Mutations in a nanobody designed against an anti-sigma F factor antagonist

Target, the anti-sigma F factor antagonist from Natranaerobiales: MDINVQKKGENLIVHLSGELDHHTSNLFREKIDRELKKGIYDNLVLDLSNLSFMDSSGIGAVLGRYKKIKSQNGQVFACGMNEQVKKLAEMSGLTKVINYYQNLSELERKL

Starting nanobody, numbered sequentially along the chain: EVQLVESGGGLVQPGGSLRLSCTASGMTSDDYLIGWYRQAPGNQRELAATIVFVGITGYADSVKGRFTISRDKNTVYLQMNSLKPEDTAVYYCHLVDLFGGGGASGYWGQGTQVTVSS

Predicted complex (target, then binder):
């Protein structure tokens, strides 16, 4: 899994590629948590357009970061979910707590 | 250490009901994703229902309207109604720590067999 992190104003933009699962979720958790310790962000933005797969370990990793951002009165946004990832996000209830869009361009217009 | 004990499986006729229980011990906080998975013979393990720390629930399309997940303190229940032969599987309780500390893969119960046949 590759993780690219970009600070853009008050937004932390995270580009994920590959798979977010029980093998890779610790790398995601550690990278995002390190960035969140550096400052306070209004929005965590997850670009999932190159993410091919997610499991419940990945859902838990995202929900944990959601709770951290929410404690700072921030929000979590996501875009680019493929059908497998979208179905898992809906089935797990993740879509009830995040704001999701088809692509990053559409998402950025809402920030 | 977190331990999960499932119960409530058994043999039931199509259209019948079962209630599964998963009791967790050793938890240090309420910040867990808790779910029921199932695995039929020859298939991959699949998520059936979840409940997250604030009572947010989710269901697979195949069980919506028939299964209900709930939590009472350290016990999570799966009420399974209108059971079909396709629901036959070993059902596993799974707990994922949202903040780390117990590994990202979470904790699994031993599984309980559900068999739906006439």
């Amino acid at each position: 899994m590759d993780i690219n992190v970009q600070k853009k104003g008050e937004n932390l933009i995270v580009h994920l590629s590959g798979e977010l699962d029980h093998h890779t979720s610790n790398l995601f958790r550690e990278k995002i948590d390190r960035e969140l310790k550096k400052g306070i962000y209004d929005n965590l933005v997850l670009d999932l357009s190159n993410l091919s797969f997610m499991d419940s370990s990945g859902i838990g990793a995202v929900l944990g970061r959601y709770k951290k951002i929410k404690s700072q009165n921030g929000q979590v946004f996501a875009c680019g979910m493929n059908e497998q990832v979208k179905k898992l996000a809906e089935m797990s209830g993740l879509t009830k707590v995040i704001n999701y869009y088809q692509n990053l361009s559409e998402l950025e217009r809402k920030l | 250490e977190v331990q999960l004990v499932e119960s409530g499986g058994g043999l039931v006729q199509p259209g019948g009901s079962l209630r599964l229980s998963c009791t967790a011990s050793g938890m240090t906080s309420d910040d867990y994703l808790i779910g029921w998975y199932r695995q039929a013979p020859g298939n991959q393990r699949e998520l059936a229902a979840t409940i997250v720390f604030v009572g947010i629930t989710g269901y697979a399309d195949s069980v919506k309207g028939r299964f209900t997940i709930s939590r009472d303190k350290n016990t999570v229940y799966l009420q399974m109604n209108s059971l079909k032969p396709e629901d036959t599987a070993v059902y596993y309780c799974h707990l994922v720590d949202l903040f780390g500390g117990g590994g990202a893969s979470g904790y699994w119960g031993q599984g309980t067999q559900v068999t739906v046949s006439s």

All structures and binding outcomes here are predictions from modelling, not measurements.

1. L98S was predicted to be a large setback relative to the starting design. In CDR3, L98 had rested against target helix residues G60 and L63, while its backbone hydrogen-bonded to the target's R29 and R65. With serine, no reliable binding pose emerged, suggesting that a small polar side chain could not replace leucine on this nonpolar patch.

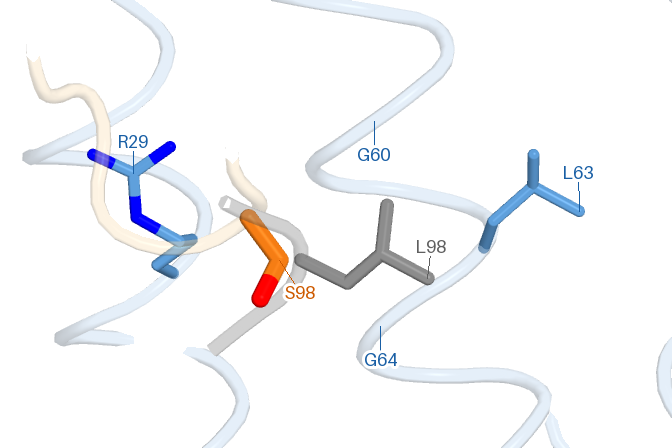
L98S near target R29, G60, L63 and G64, with the old side chain gray, the new one orange and target residues blue. Each close-up shows one of several predicted models, with close polar atoms joined by dashes; some don't hold up in repeat predictions, and the text doesn't count them.

2. Following S105D, predicted binding was greatly enhanced. Both serine and aspartate at this CDR3 position only grazed target H22 and S57, so local contacts did not explain the gain. Elsewhere, binder L33 gained packing on target S56 and L63, binder F53 moved from target K67 to L63, and the L98 backbone lost its bond to target R65. The variant became the parent sequence.

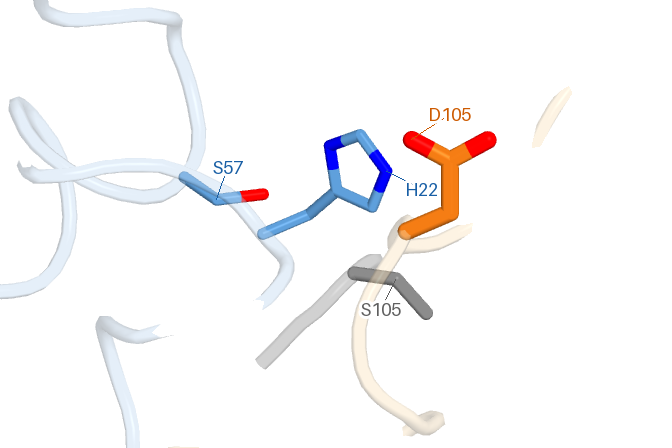
S105D beside target H22 and S57.

3. Taken alone, the D105F variant was expected to bind far less tightly than the parent sequence. The ring packed on target H22, which aspartate had only brushed, but the accompanying contact changes of the previous variant were all reversed, including the new packing by binder L33 and F53. A bulky group here may have disturbed the fit elsewhere. D105 was retained.

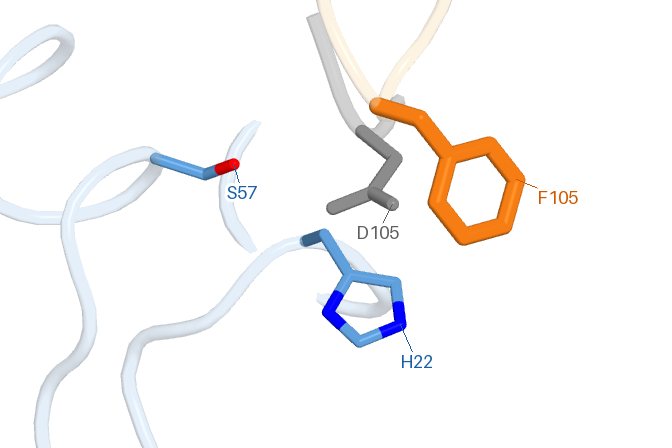
D105F beside target H22 and S57.

4. Against the parent sequence, S29T+V52F likely won on predicted binding. Binder position 29, in CDR1, had no stable target contact with either residue. In CDR2, V52 had touched target L63, whereas F52 also reached G93 and V97. Binder T50 lost a hydrogen bond to the target M91 backbone, and binder I56 left target G93. Fuller coverage of a hydrophobic surface was a plausible explanation, although neither mutation was tested alone. Both were carried forward.

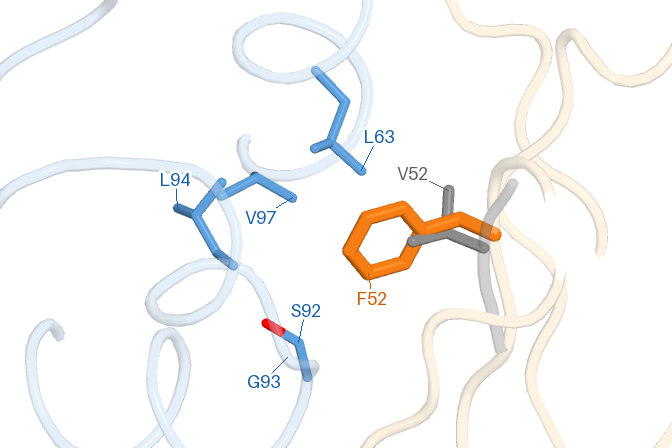
V52F among target L63, S92, G93, L94 and V97.

5. L98G amounted to a large predicted setback. Removing the side chain eliminated its packing on target G60 and L63, leaving a backbone hydrogen bond to target R29, and the pose shifted. Binder I56, V96 and F99 found new contacts, but L33 left target S56 and I59, and Y37 lost its hydrogen bond to target S56. The leucine apparently helped hold the nanobody in position, and it was kept.

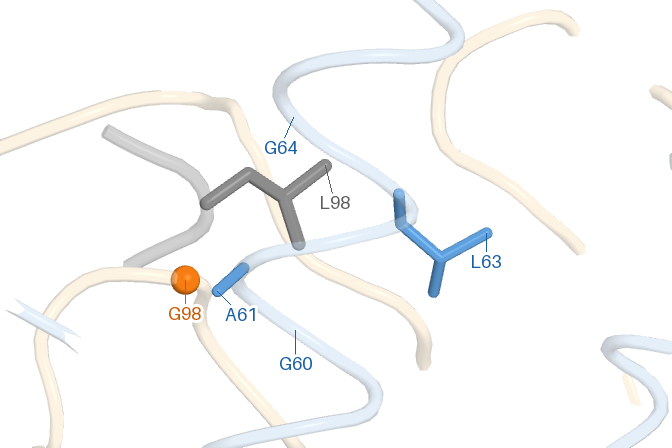
L98G facing target G60, A61, L63 and G64.

6. Following G101R, predicted binding was essentially unaltered. Neither glycine nor arginine at this CDR3 position made lasting contact with the target, so the added charge had no evident partner. Binder L33 lost its packing on target L63 without apparent cost. The mutation was not adopted.

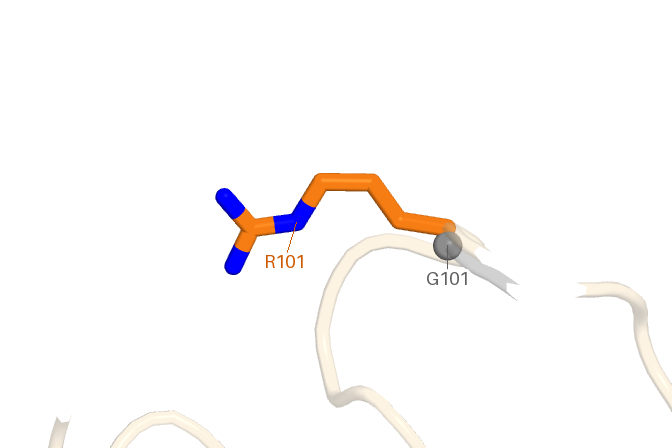
G101R, with no target residue close enough to be drawn.

7. The D105S variant was expected to bind about as tightly as the parent sequence. Serine, like aspartate, only skimmed target H22 and S57. This reversion did not undo the large gain of variant 2, so the negative charge appeared dispensable, at least with T29 and F52 present in the binder. The contacts did not explain the discrepancy. D105 stayed.

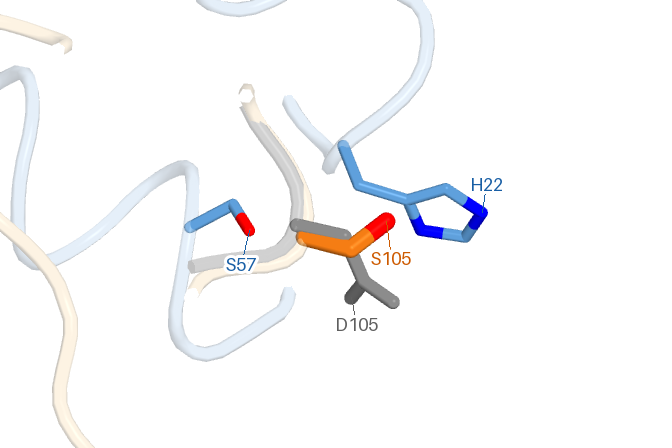
D105S next to target H22 and S57.

8. Compared with the parent sequence, V54G likely came out ahead in predicted binding. This CDR2 position had no persistent target contact before or after, but D30 in CDR1 gained a salt bridge with target K67. Glycine permits backbone conformations that valine disfavors and may have let the neighboring loops settle differently. The variant became the parent sequence.

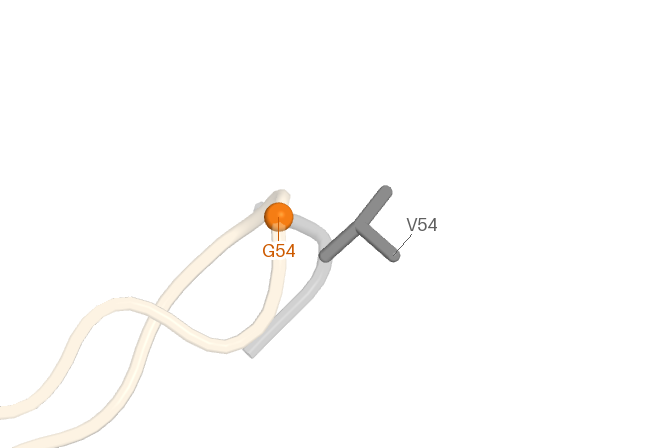
V54G, with no target residue near enough to be shown.

9. For F53V, the prediction was a large setback. The CDR2 phenylalanine had lain against target L63, Y66 and K67, while valine scarcely reached K67. The salt bridge from binder D30 and the packing of L33 on target S56 also disappeared, although binder H94 gained a hydrogen bond to that serine. Valine was probably too short to cover this stretch of helix. F53 was retained.

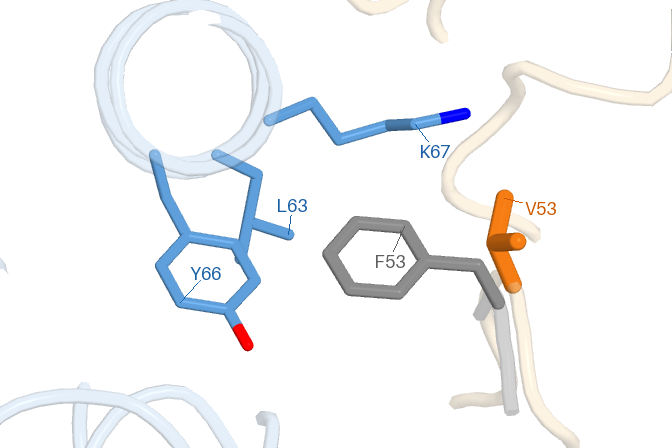
F53V opposite target L63, Y66 and K67.

10. After Y59W, modelled binding was about the same. Both residues at this CDR2 position formed a backbone-to-backbone hydrogen bond with target M91, an interaction that needs no particular side chain, which may explain the tolerance. Binder H94 again gained a hydrogen bond to target S56, without evident benefit. The parent sequence was unchanged.

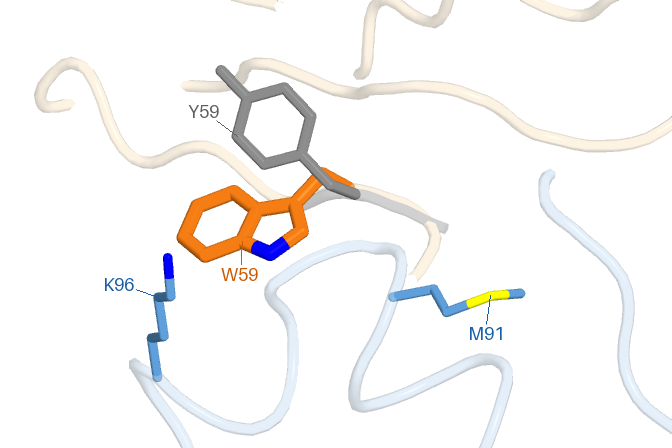
Y59W near target M91 and K96.

11. On its own, A104S was expected to bind roughly as tightly as the parent sequence. In CDR3, A104 had packed on target H22 and made a backbone hydrogen bond to target S57. Serine kept both and added a bond to the H22 backbone, which perhaps only repaid the cost of taking its hydroxyl out of water. A104 was kept.

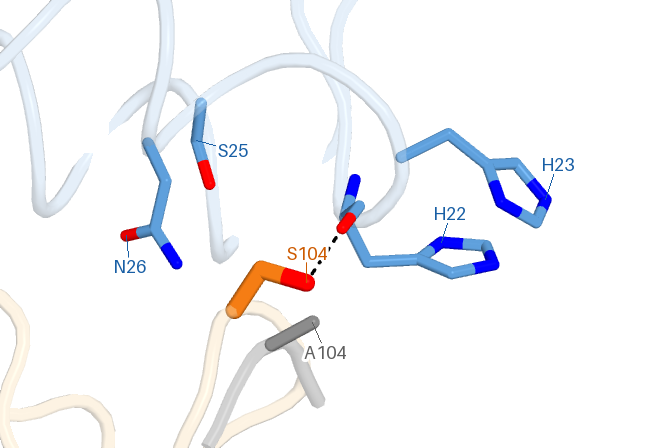
A104S beside target H22, H23, S25 and N26.

12. Against the parent sequence, D31G+L33V likely lost by a wide margin in predicted binding. In CDR1, D31 had formed a salt bridge with target K67, and L33 had packed on target S56, I59 and L63. The variant could not be placed on the target with confidence. Removing the charge, shortening the hydrophobic side chain, or both could have been responsible. Neither mutation was kept.

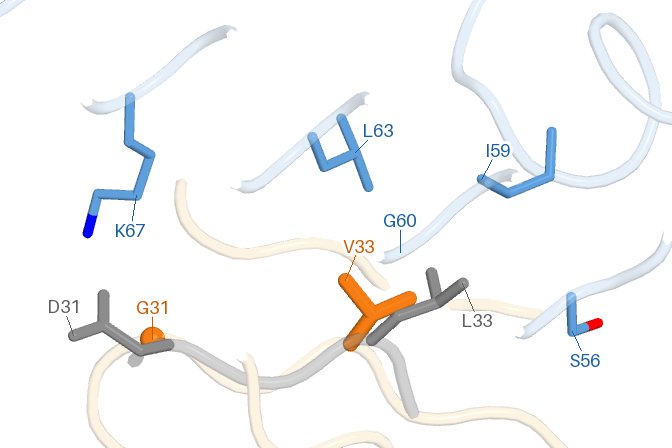
D31G+L33V laid onto the earlier design's pose, near target S56, I59, G60, L63 and K67.

13. T50S+G58D was a large setback in the modelling. In CDR2, T50 had packed on target S92 and hydrogen-bonded to its backbone, while G58 had lightly touched target M91, S92 and G93. No dependable pose was obtained. Aspartate may have crowded this close approach, or threonine's methyl group may have been missed, but the effects were not separated. Both mutations were discarded.

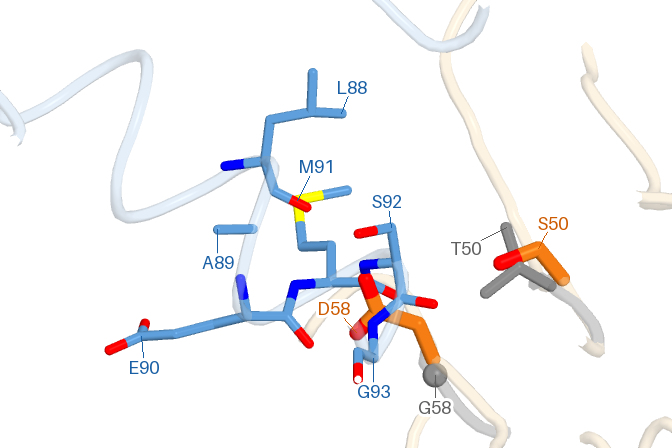
T50S+G58D laid onto the earlier design's pose, alongside target L88 to G93.

14. Following L33M+F53Y, predicted binding was sharply reduced. In the binder, M33 kept leucine's contacts with target S56 and I59 but not L63, and Y53 kept phenylalanine's contact with target K67 but not L63 or Y66. Salt bridges from binder D30 to target K67 and binder D61 to target K87 were lost, while binder D31 and I56 gained packing on target K67 and V97, respectively. Poorer coverage of L63 may have contributed, though neither mutation could be blamed individually. The parent sequence stood.

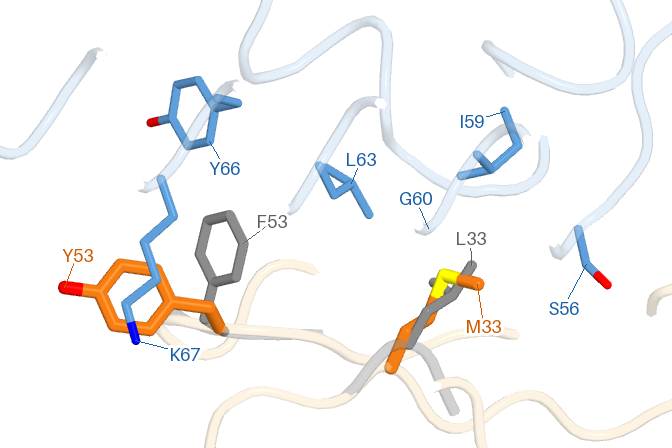
L33M+F53Y against target S56, I59, G60, L63, Y66 and K67.

15. Tested again in the current background, L98S was expected to bind far less tightly than the parent sequence. L98 had still been packed on target G60 and L63, and serine again gave no trustworthy pose. The intervening gains had apparently not relieved the dependence on leucine, which was retained.

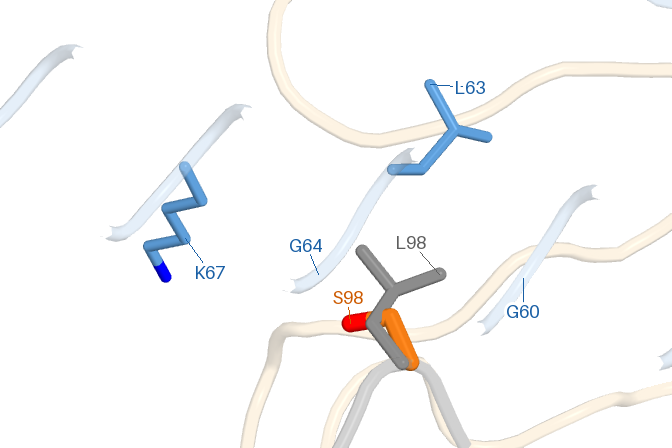
L98S near target G60, L63, G64 and K67.

16. Relative to the parent sequence, L98H likely lost heavily on predicted binding. The model offered no convincing pose to replace the one with leucine on target G60 and L63. Histidine is much larger than serine or glycine but is flat and polar, so size alone seemed insufficient, and the site probably favored a well-fitting aliphatic group. L98 was kept.

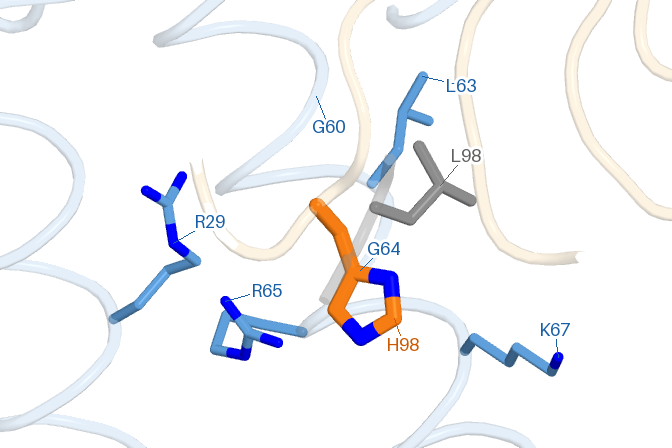
L98H among target R29, G60, L63, G64, R65 and K67.

The best design overall was variant 8, carrying S29T+V52F+V54G+S105D. It had a confidently modelled interface and was predicted to bind far better than the starting nanobody.

Final sequence: EVQLVESGGGLVQPGGSLRLSCTASGMTTDDYLIGWYRQAPGNQRELAATIFFGGITGYADSVKGRFTISRDKNTVYLQMNSLKPEDTAVYYCHLVDLFGGGGADGYWGQGTQVTVSS

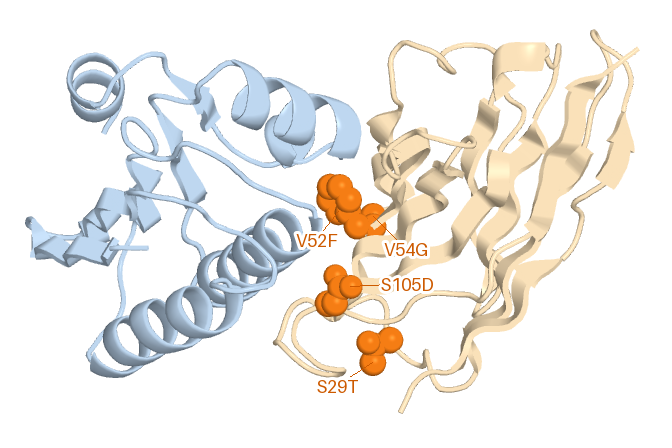
The final complex, with the target pale blue, the binder pale orange and side chains that differ from the start as orange spheres.

Overall, the predictions favored hydrophobic coverage of the target helix from S56 to K68, centered on L63. Leucine was preferred at binder position 98 and phenylalanine at 53. Leucine at 33 and phenylalanine at 52, which extended to target G93 and V97, also covered L63, though both were changed only in paired mutations. Binder F99 packed on target G64, K67 and K68 but was never varied.

Around this core, the favored design placed acidic D30 and D31 by target K67 and acidic D61 by target K87. Binder Y37 hydrogen-bonded to target S56, while L47, T50 and the backbones of T57 and Y59 engaged the target segment from M91 to K96. Glycine was favored over valine at binder position 54, and either aspartate or serine suited 105 in the later background.

The predictions argued against small or polar residues at binder position 98, valine at 53, phenylalanine at 105, and the pairs D31G+L33V, T50S+G58D and L33M+F53Y. A larger ring at 59, a positive charge at 101 and an extra hydrogen bond at 104 offered no predicted advantage.